# A two-helix minibinder against a Holophagaceae hemerythrin family protein

The target is a hemerythrin family protein from Holophagaceae.

Target sequence: MDELVWSEDLNTGIDQIDQDHKGLFAIYAELYAGIRSGASPAQLYAILFKLTTHAEAHFKAEEIQMLAVAYPGFGPHQGRHVQLLTEVGVLTLQFGDPALEAPRRLLEILRPWLLDHIVNDDLAFADWVRGSGQAGC

Starting binder sequence: DRRRRRRELRELIEAKELVAEELDKVFKAVRSNPSVSPEDHSPKMKFLAYFYSRLSDQLDRFARNQ

Predicted complex (target, then binder):
Amino acid sequence: MDELVWSEDLNTGIDQIDQDHKGLFAIYAELYAGIRSGASPAQLYAILFKLTTHAEAHFKAEEIQMLAVAYPGFGPHQGRHVQLLTEVGVLTLQFGDPALEAPRRLLEILRPWLLDHIVNDDLAFADWVRGSGQAGC
Amino acid sequence: DRRRRRRELRELIEAKELVAEELDKVFKAVRSNPSVSPEDHSPKMKFLAYFYSRLSDQLDRFARNQ
């Protein structure tokens, strides 16, 4: 179970996206700290409520933005959003059973997903907007 | 492609159904057992109800952009 530390290399250059990502890092840190301190299932579900509220709002904003500029990578990108939401859904049903260690398993999924989403999906979108969408080529 | 999009659609529908089923189980457990505190389950019920709503919204966006 690893910490998630913000780095300036993760900035996409799109202010709203960068602020959303920093917010997700902060909520990951809340979940990480909660698990280490032995937070109750009730406390963990409250953190999950914050996580899913923030993540879904972020995904919706990205998808609207991508459609507005006809981003060719929209389909696979939206699919990655769906994949995370479905995995979160399944794991969070198990948070009430300590033997399943669902909160720890969620962190193990979420950390690489967030980093991969930023580095491979959102940075690719930002680069496309800067380079190809403006030139018409 | 269409195969990937169909799989994603099925997964999203299945996740919605699982969340709805779990919410129903929690609701029934609280109603049928006076020693179970509603306050202890309120964050779970709030999360599940909210998350069901968010999965529904994602499904709507997914369907509209077919």

All structures and binding effects here are a model's predictions, not measurements.

## 1. K44Y and F47E

On the binder's second helix, K44 touches target Y45, while F47 lies against target Y45, L48, F49, T52 and T92. Replacing them with tyrosine and glutamate is predicted to be deleterious, and the variant cannot be placed reliably. A charge on this largely nonpolar patch is plausibly costly, but the two replacements cannot be separated.

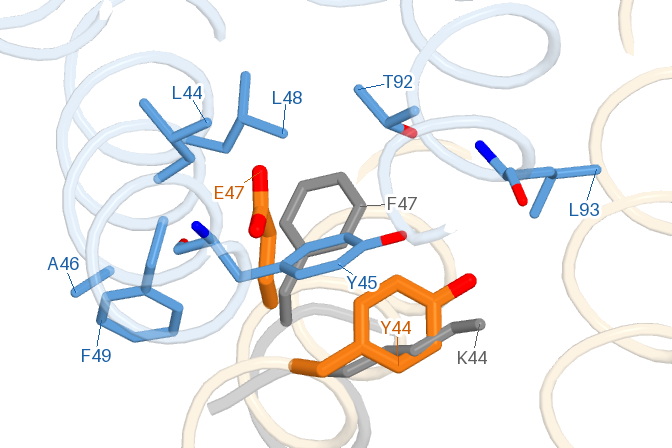
F47E and K44Y, laid onto the earlier pose near target Y45, L48 and F49, with old side chains gray, new ones orange and target residues blue. Dashes in these pictures mark polar contacts in a single prediction; the discussion ignores those that don't recur across predictions.

## 2. L48W

Binder L48, on the second helix, only grazes target L93. Tryptophan here is predicted to be neutral. It reaches target Y45, T92 and L93, but the pose shifts and the first helix loses contacts with target Q78, G79 and V82, perhaps cancelling the gain.

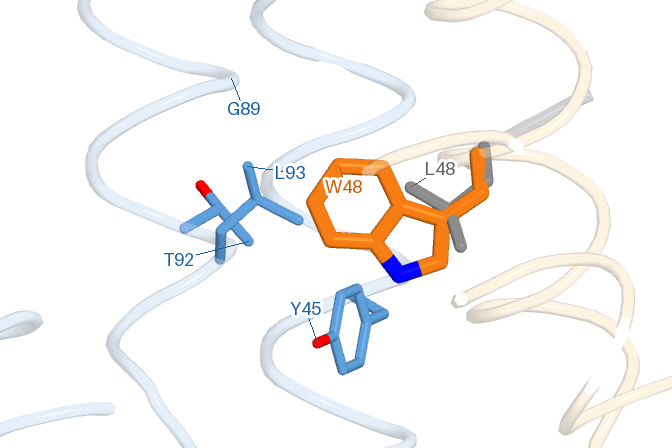
L48W with target Y45, T92 and L93.

## 3. L48Q

The same leucine beside target L93 becomes glutamine. Computed binding goes down, and the pose becomes uncertain. Since tryptophan is tolerated, the position seems to need nonpolar character more than a particular size.

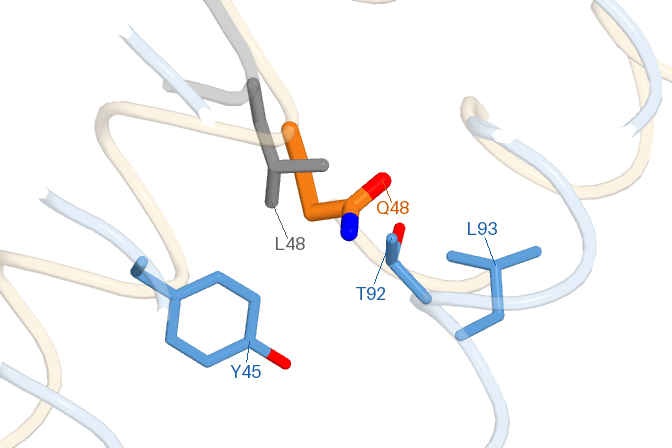
L48Q with target Y45, T92 and L93.

## 4. F62V

Binder F62, late in the second helix, rests against target Q78 and V82. The valine variant is expected to be a weaker binder and has no dependable pose. Valine's shorter reach and lower helix propensity may both contribute.

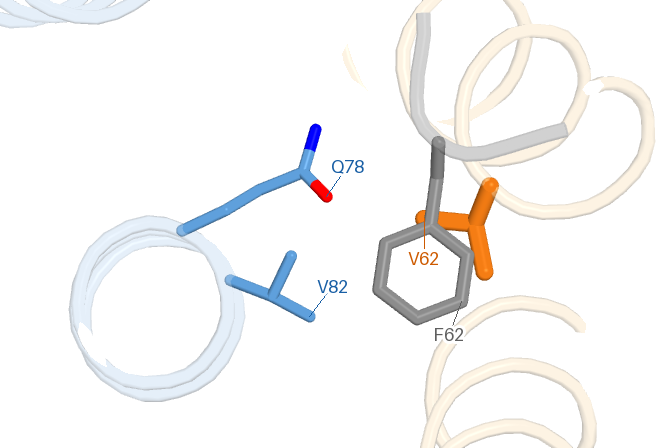
F62V with target Q78 and V82.

## 5. Y50W

Binder Y50, midway along the second helix, contacts target F49 and T53. With tryptophan, the modelled interaction gets stronger, and this variant becomes the reference, the design on which later variants are built.

The indole keeps both contacts, adds target T52 and hydrogen-bonds to target E56, which probably helps. The pose also shifts: binder P43 gains target Y45 and A46, and binder F47 gains target G89, while the first helix loses target Q78, G79 and V82.

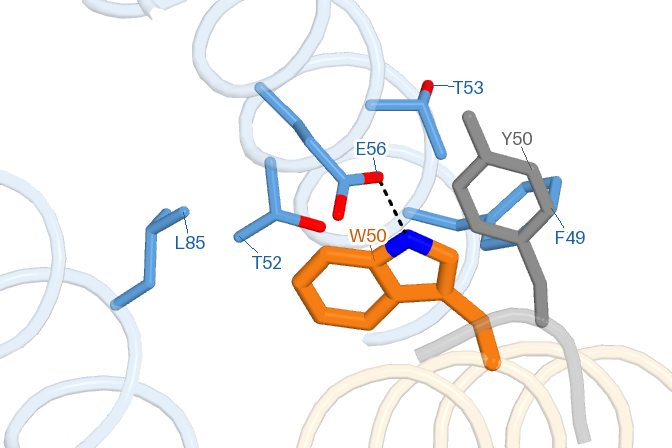
Y50W with target F49, T52, T53 and E56.

## 6. R54F

In the shifted pose, binder R54, a turn further along, touches target L85 and hydrogen-bonds to target T86. Phenylalanine is predicted to be beneficial and joins W50 in the new reference. The ring covers target V82 and L85, and binder W50 now also reaches L85. Burying these aliphatic side chains apparently outweighs the lost hydrogen bond.

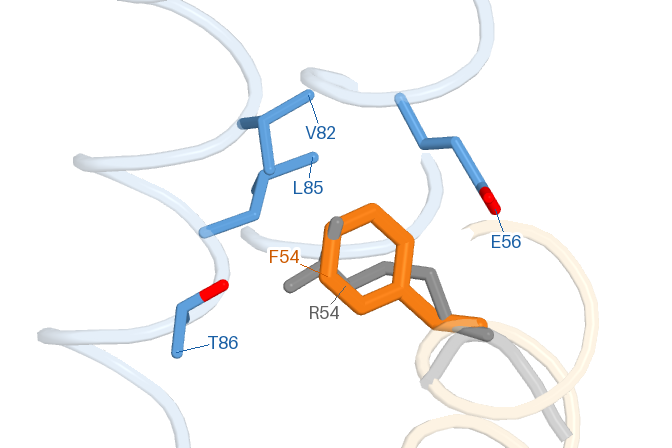
R54F with target V82, L85 and T86.

## 7. L18T

Binder L18, on the first helix, brushes target L93. Threonine leaves computed binding about level, so the reference stands. It sits more firmly against L93, but this contact seems to count for little.

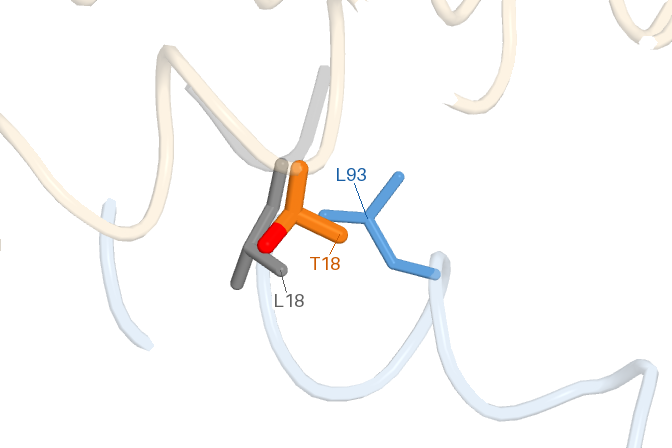
L18T with target L93.

## 8. N33D

Binder N33 lies in the loop between the helices, without lasting target contact. Aspartate is predicted to be neutral. It too stays clear of the target, which probably explains why the added charge is tolerated.

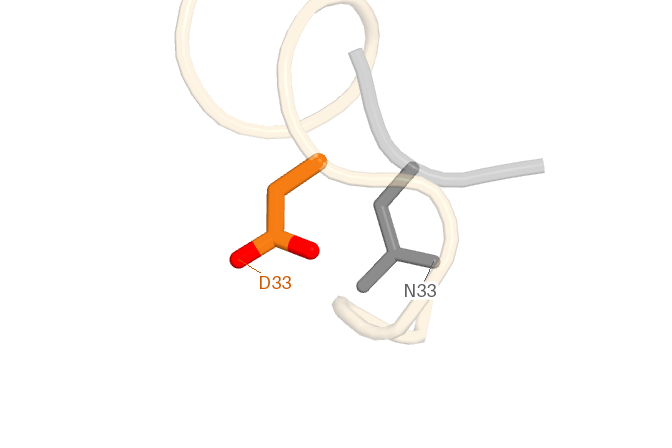
N33D, with no target residue close enough to draw.

## 9. L18T and F51Q

The replacement of binder L18, near target L93, is now paired with glutamine at binder F51, whose ring covers target T86, G89 and V90. This variant is a far poorer predicted binder.

Q51 touches G89 and hydrogen-bonds to its backbone, but loses T86 and V90. Because L18T alone is neutral, F51Q is the likely cause. Glycine leaves an open patch on a helix, which a flat ring presumably covers better than a flexible amide.

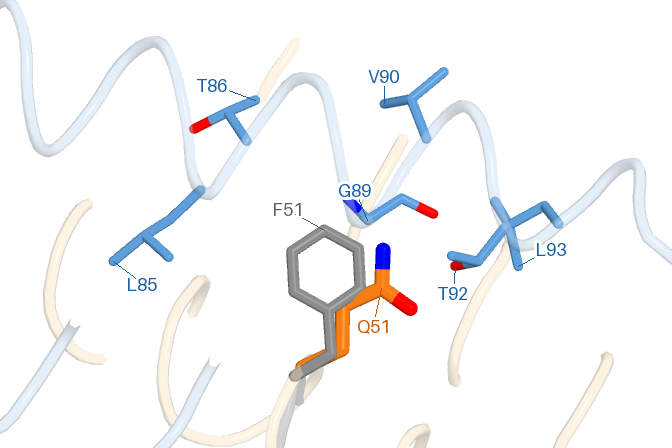
F51Q with target T86, G89 and V90.

## 10. A15K

Binder A15, on the first helix, just reaches target V90. With lysine, the modelled interaction is essentially unchanged. The longer chain meets target T86 and V90, but its flexibility may offset any gain.

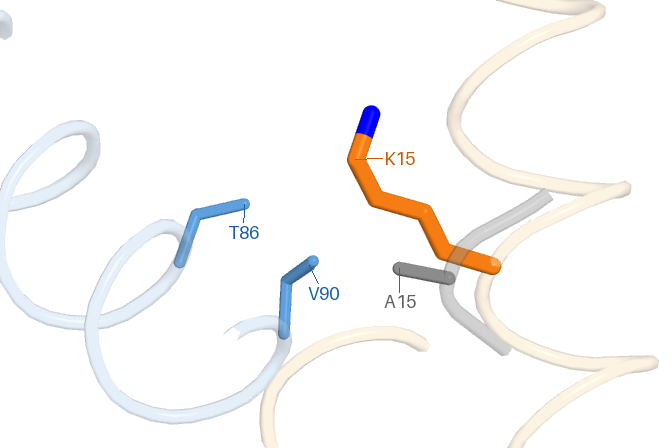
A15K with target T86 and V90.

## 11. R61K

Binder R61, late in the second helix, skims target Q78 and V82. Lysine is predicted to be neutral. It makes no persistent contact, suggesting that arginine contributes little in this pose.

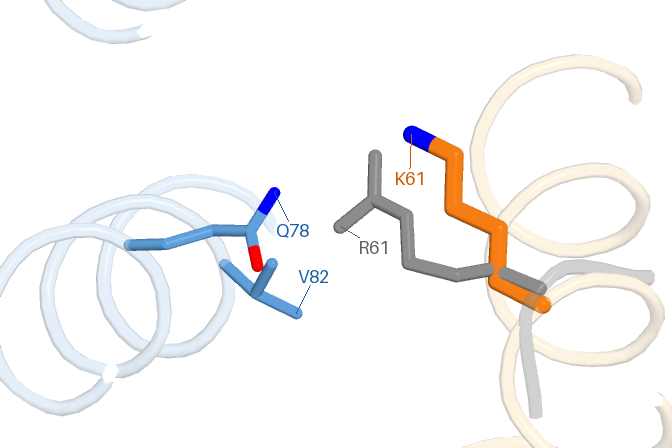
R61K with target Q78 and V82.

## 12. E22Q

Binder E22, on the first helix, lightly touches target L93. The glutamine variant is expected to bind about as well. Its amide hydrogen-bonds to the L93 backbone and the side chains meet, but an exposed bond may merely replace one with water.

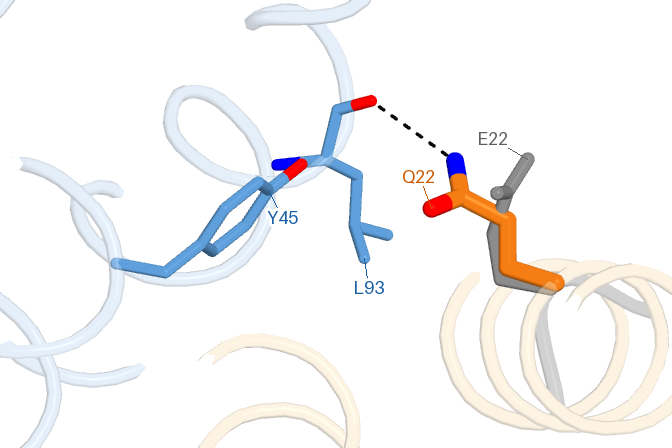
E22Q with target Y45 and L93.

## 13. F51W and R61P

Binder F51, over target T86, G89 and V90, becomes tryptophan, and binder R61, marginally touching target Q78 and V82, becomes proline. Computed binding goes down.

W51 keeps the old contacts, adds target L93 and hydrogen-bonds to the backbone of target L85, while P61 has no stable contact. Proline may disrupt the helix, or the larger ring may fit less well; neither is tested alone.

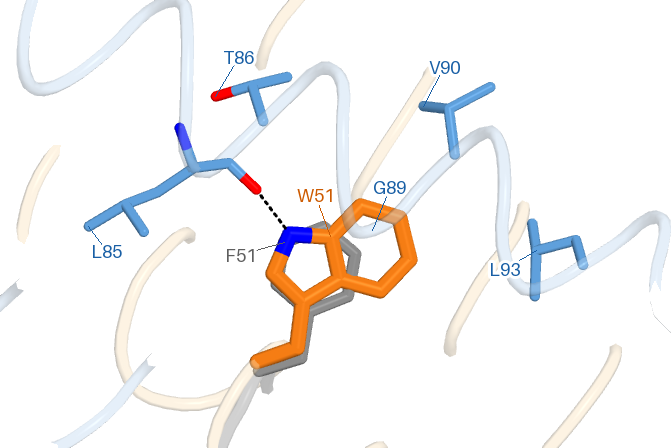
F51W with target L85, T86, G89, V90 and L93.

## 14. A15G

Binder A15, at the edge of target V90, loses its methyl group. The replacement is predicted to be neutral. Glycine makes no lasting contact, and with lysine also tolerated, the position appears peripheral.

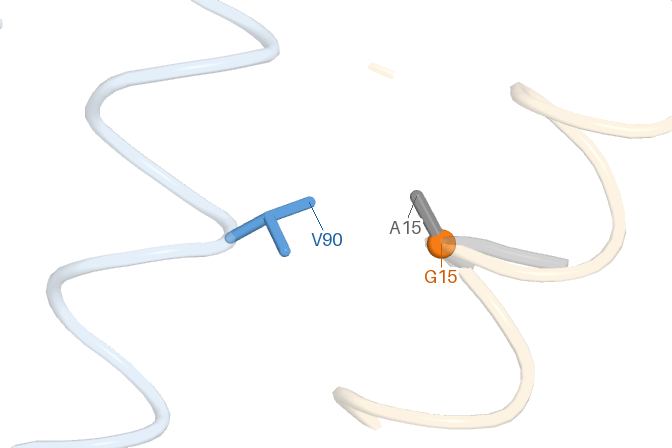
A15G with target V90.

## 15. L18V and R61F

Binder L18 faintly contacts target L93, as binder R61 does target Q78 and V82. With valine and phenylalanine respectively, computed binding holds steady. V18 settles against L93, while F61 only brushes Q78, so the ring probably buries little surface.

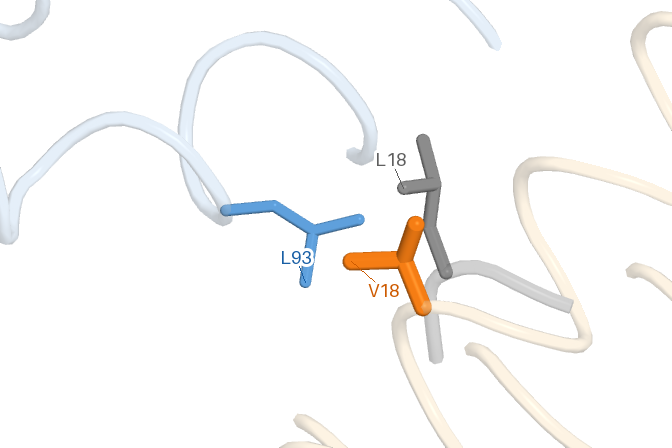
L18V with target L93.

## 16. L18A

Binder L18, beside target L93, is cut back to alanine. The modelled interaction stays much the same. Alanine still grazes L93, consistent with a position where size matters little.

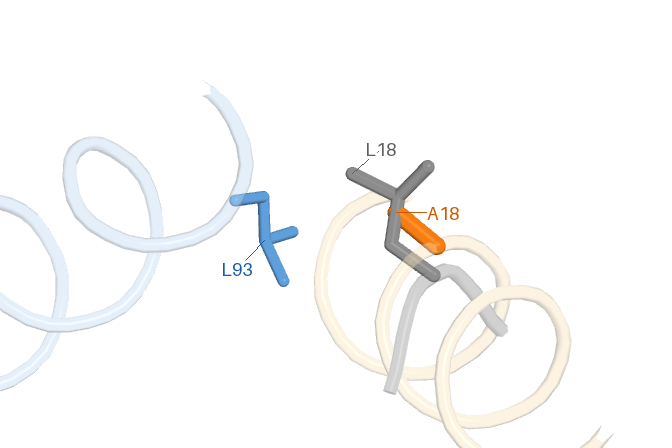
L18A with target L93.

## 17. K44Q

Binder K44 lies along target Y45. Glutamine is predicted to be neutral and keeps that contact, so the positive charge seems dispensable. This hints that F47E is the costly replacement in the first variant, although tyrosine at 44 remains untested alone.

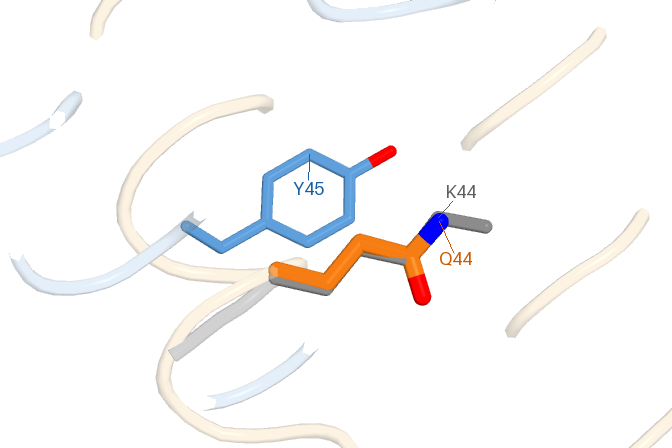
K44Q with target Y45.

## 18. W50N and F54W

Binder W50 touches target F49, T52, T53 and L85 and hydrogen-bonds to target E56, while binder F54 covers target V82 and L85. With asparagine at 50 and tryptophan at 54, the variant is a better predicted binder and becomes the reference.

N50 keeps only the F49 contact and the E56 hydrogen bond. W54 spans target E56, V82 and L85, and binder F47 regains target T52. Shrinking one side chain may make room for the other, but neither replacement can be credited alone.

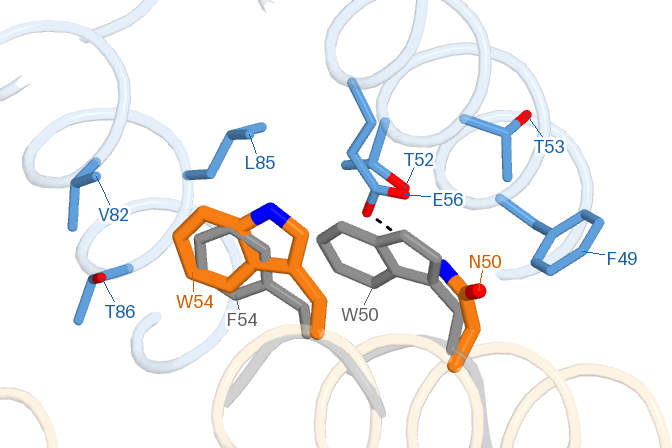
W50N and F54W with target F49, E56, V82 and L85.

## The resulting design

The last variant is the best overall. It differs from the start only by Y50N and R54W, yet is expected to be a far stronger binder, with a confidently modelled interface.

Final binder sequence: DRRRRRRELRELIEAKELVAEELDKVFKAVRSNPSVSPEDHSPKMKFLANFYSWLSDQLDRFARNQ

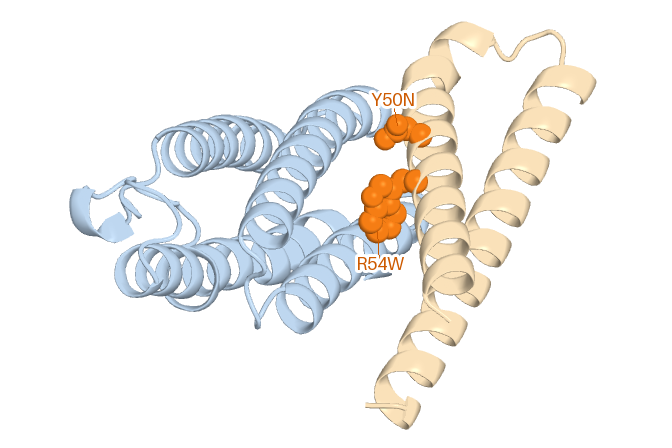
The final complex, with the target pale blue, the binder pale orange and side chains differing from the start as orange spheres.

## What the target wants

The predictions favor a stripe of aromatic residues along the binder's second helix: F47 against target Y45, L48, F49, T52, G89 and T92; F51 over target T86, G89 and V90; and a ring at 54 on target V82 and L85. Binder position 50 appears to suit a hydrogen-bond donor for target E56, either tryptophan or, alongside W54, asparagine. Binder position 48, beside target L93, is best kept nonpolar.

Binder positions 15, 18, 22, 33 and 44 accept varied or conservative replacements without predicted gain. Position 61 also seems tolerant, although R61 forms a salt bridge with target E63 in the final model.

The predictions argue against glutamine at binder 48 or 51 and, in the starting pose, valine at 62. Glutamate at 47 and proline at 61 are suspect, though each appears only in a pair. Extra contacts or hydrogen bonds at the rim do little for computed binding, which seems to depend mainly on covering the target's nonpolar helical face.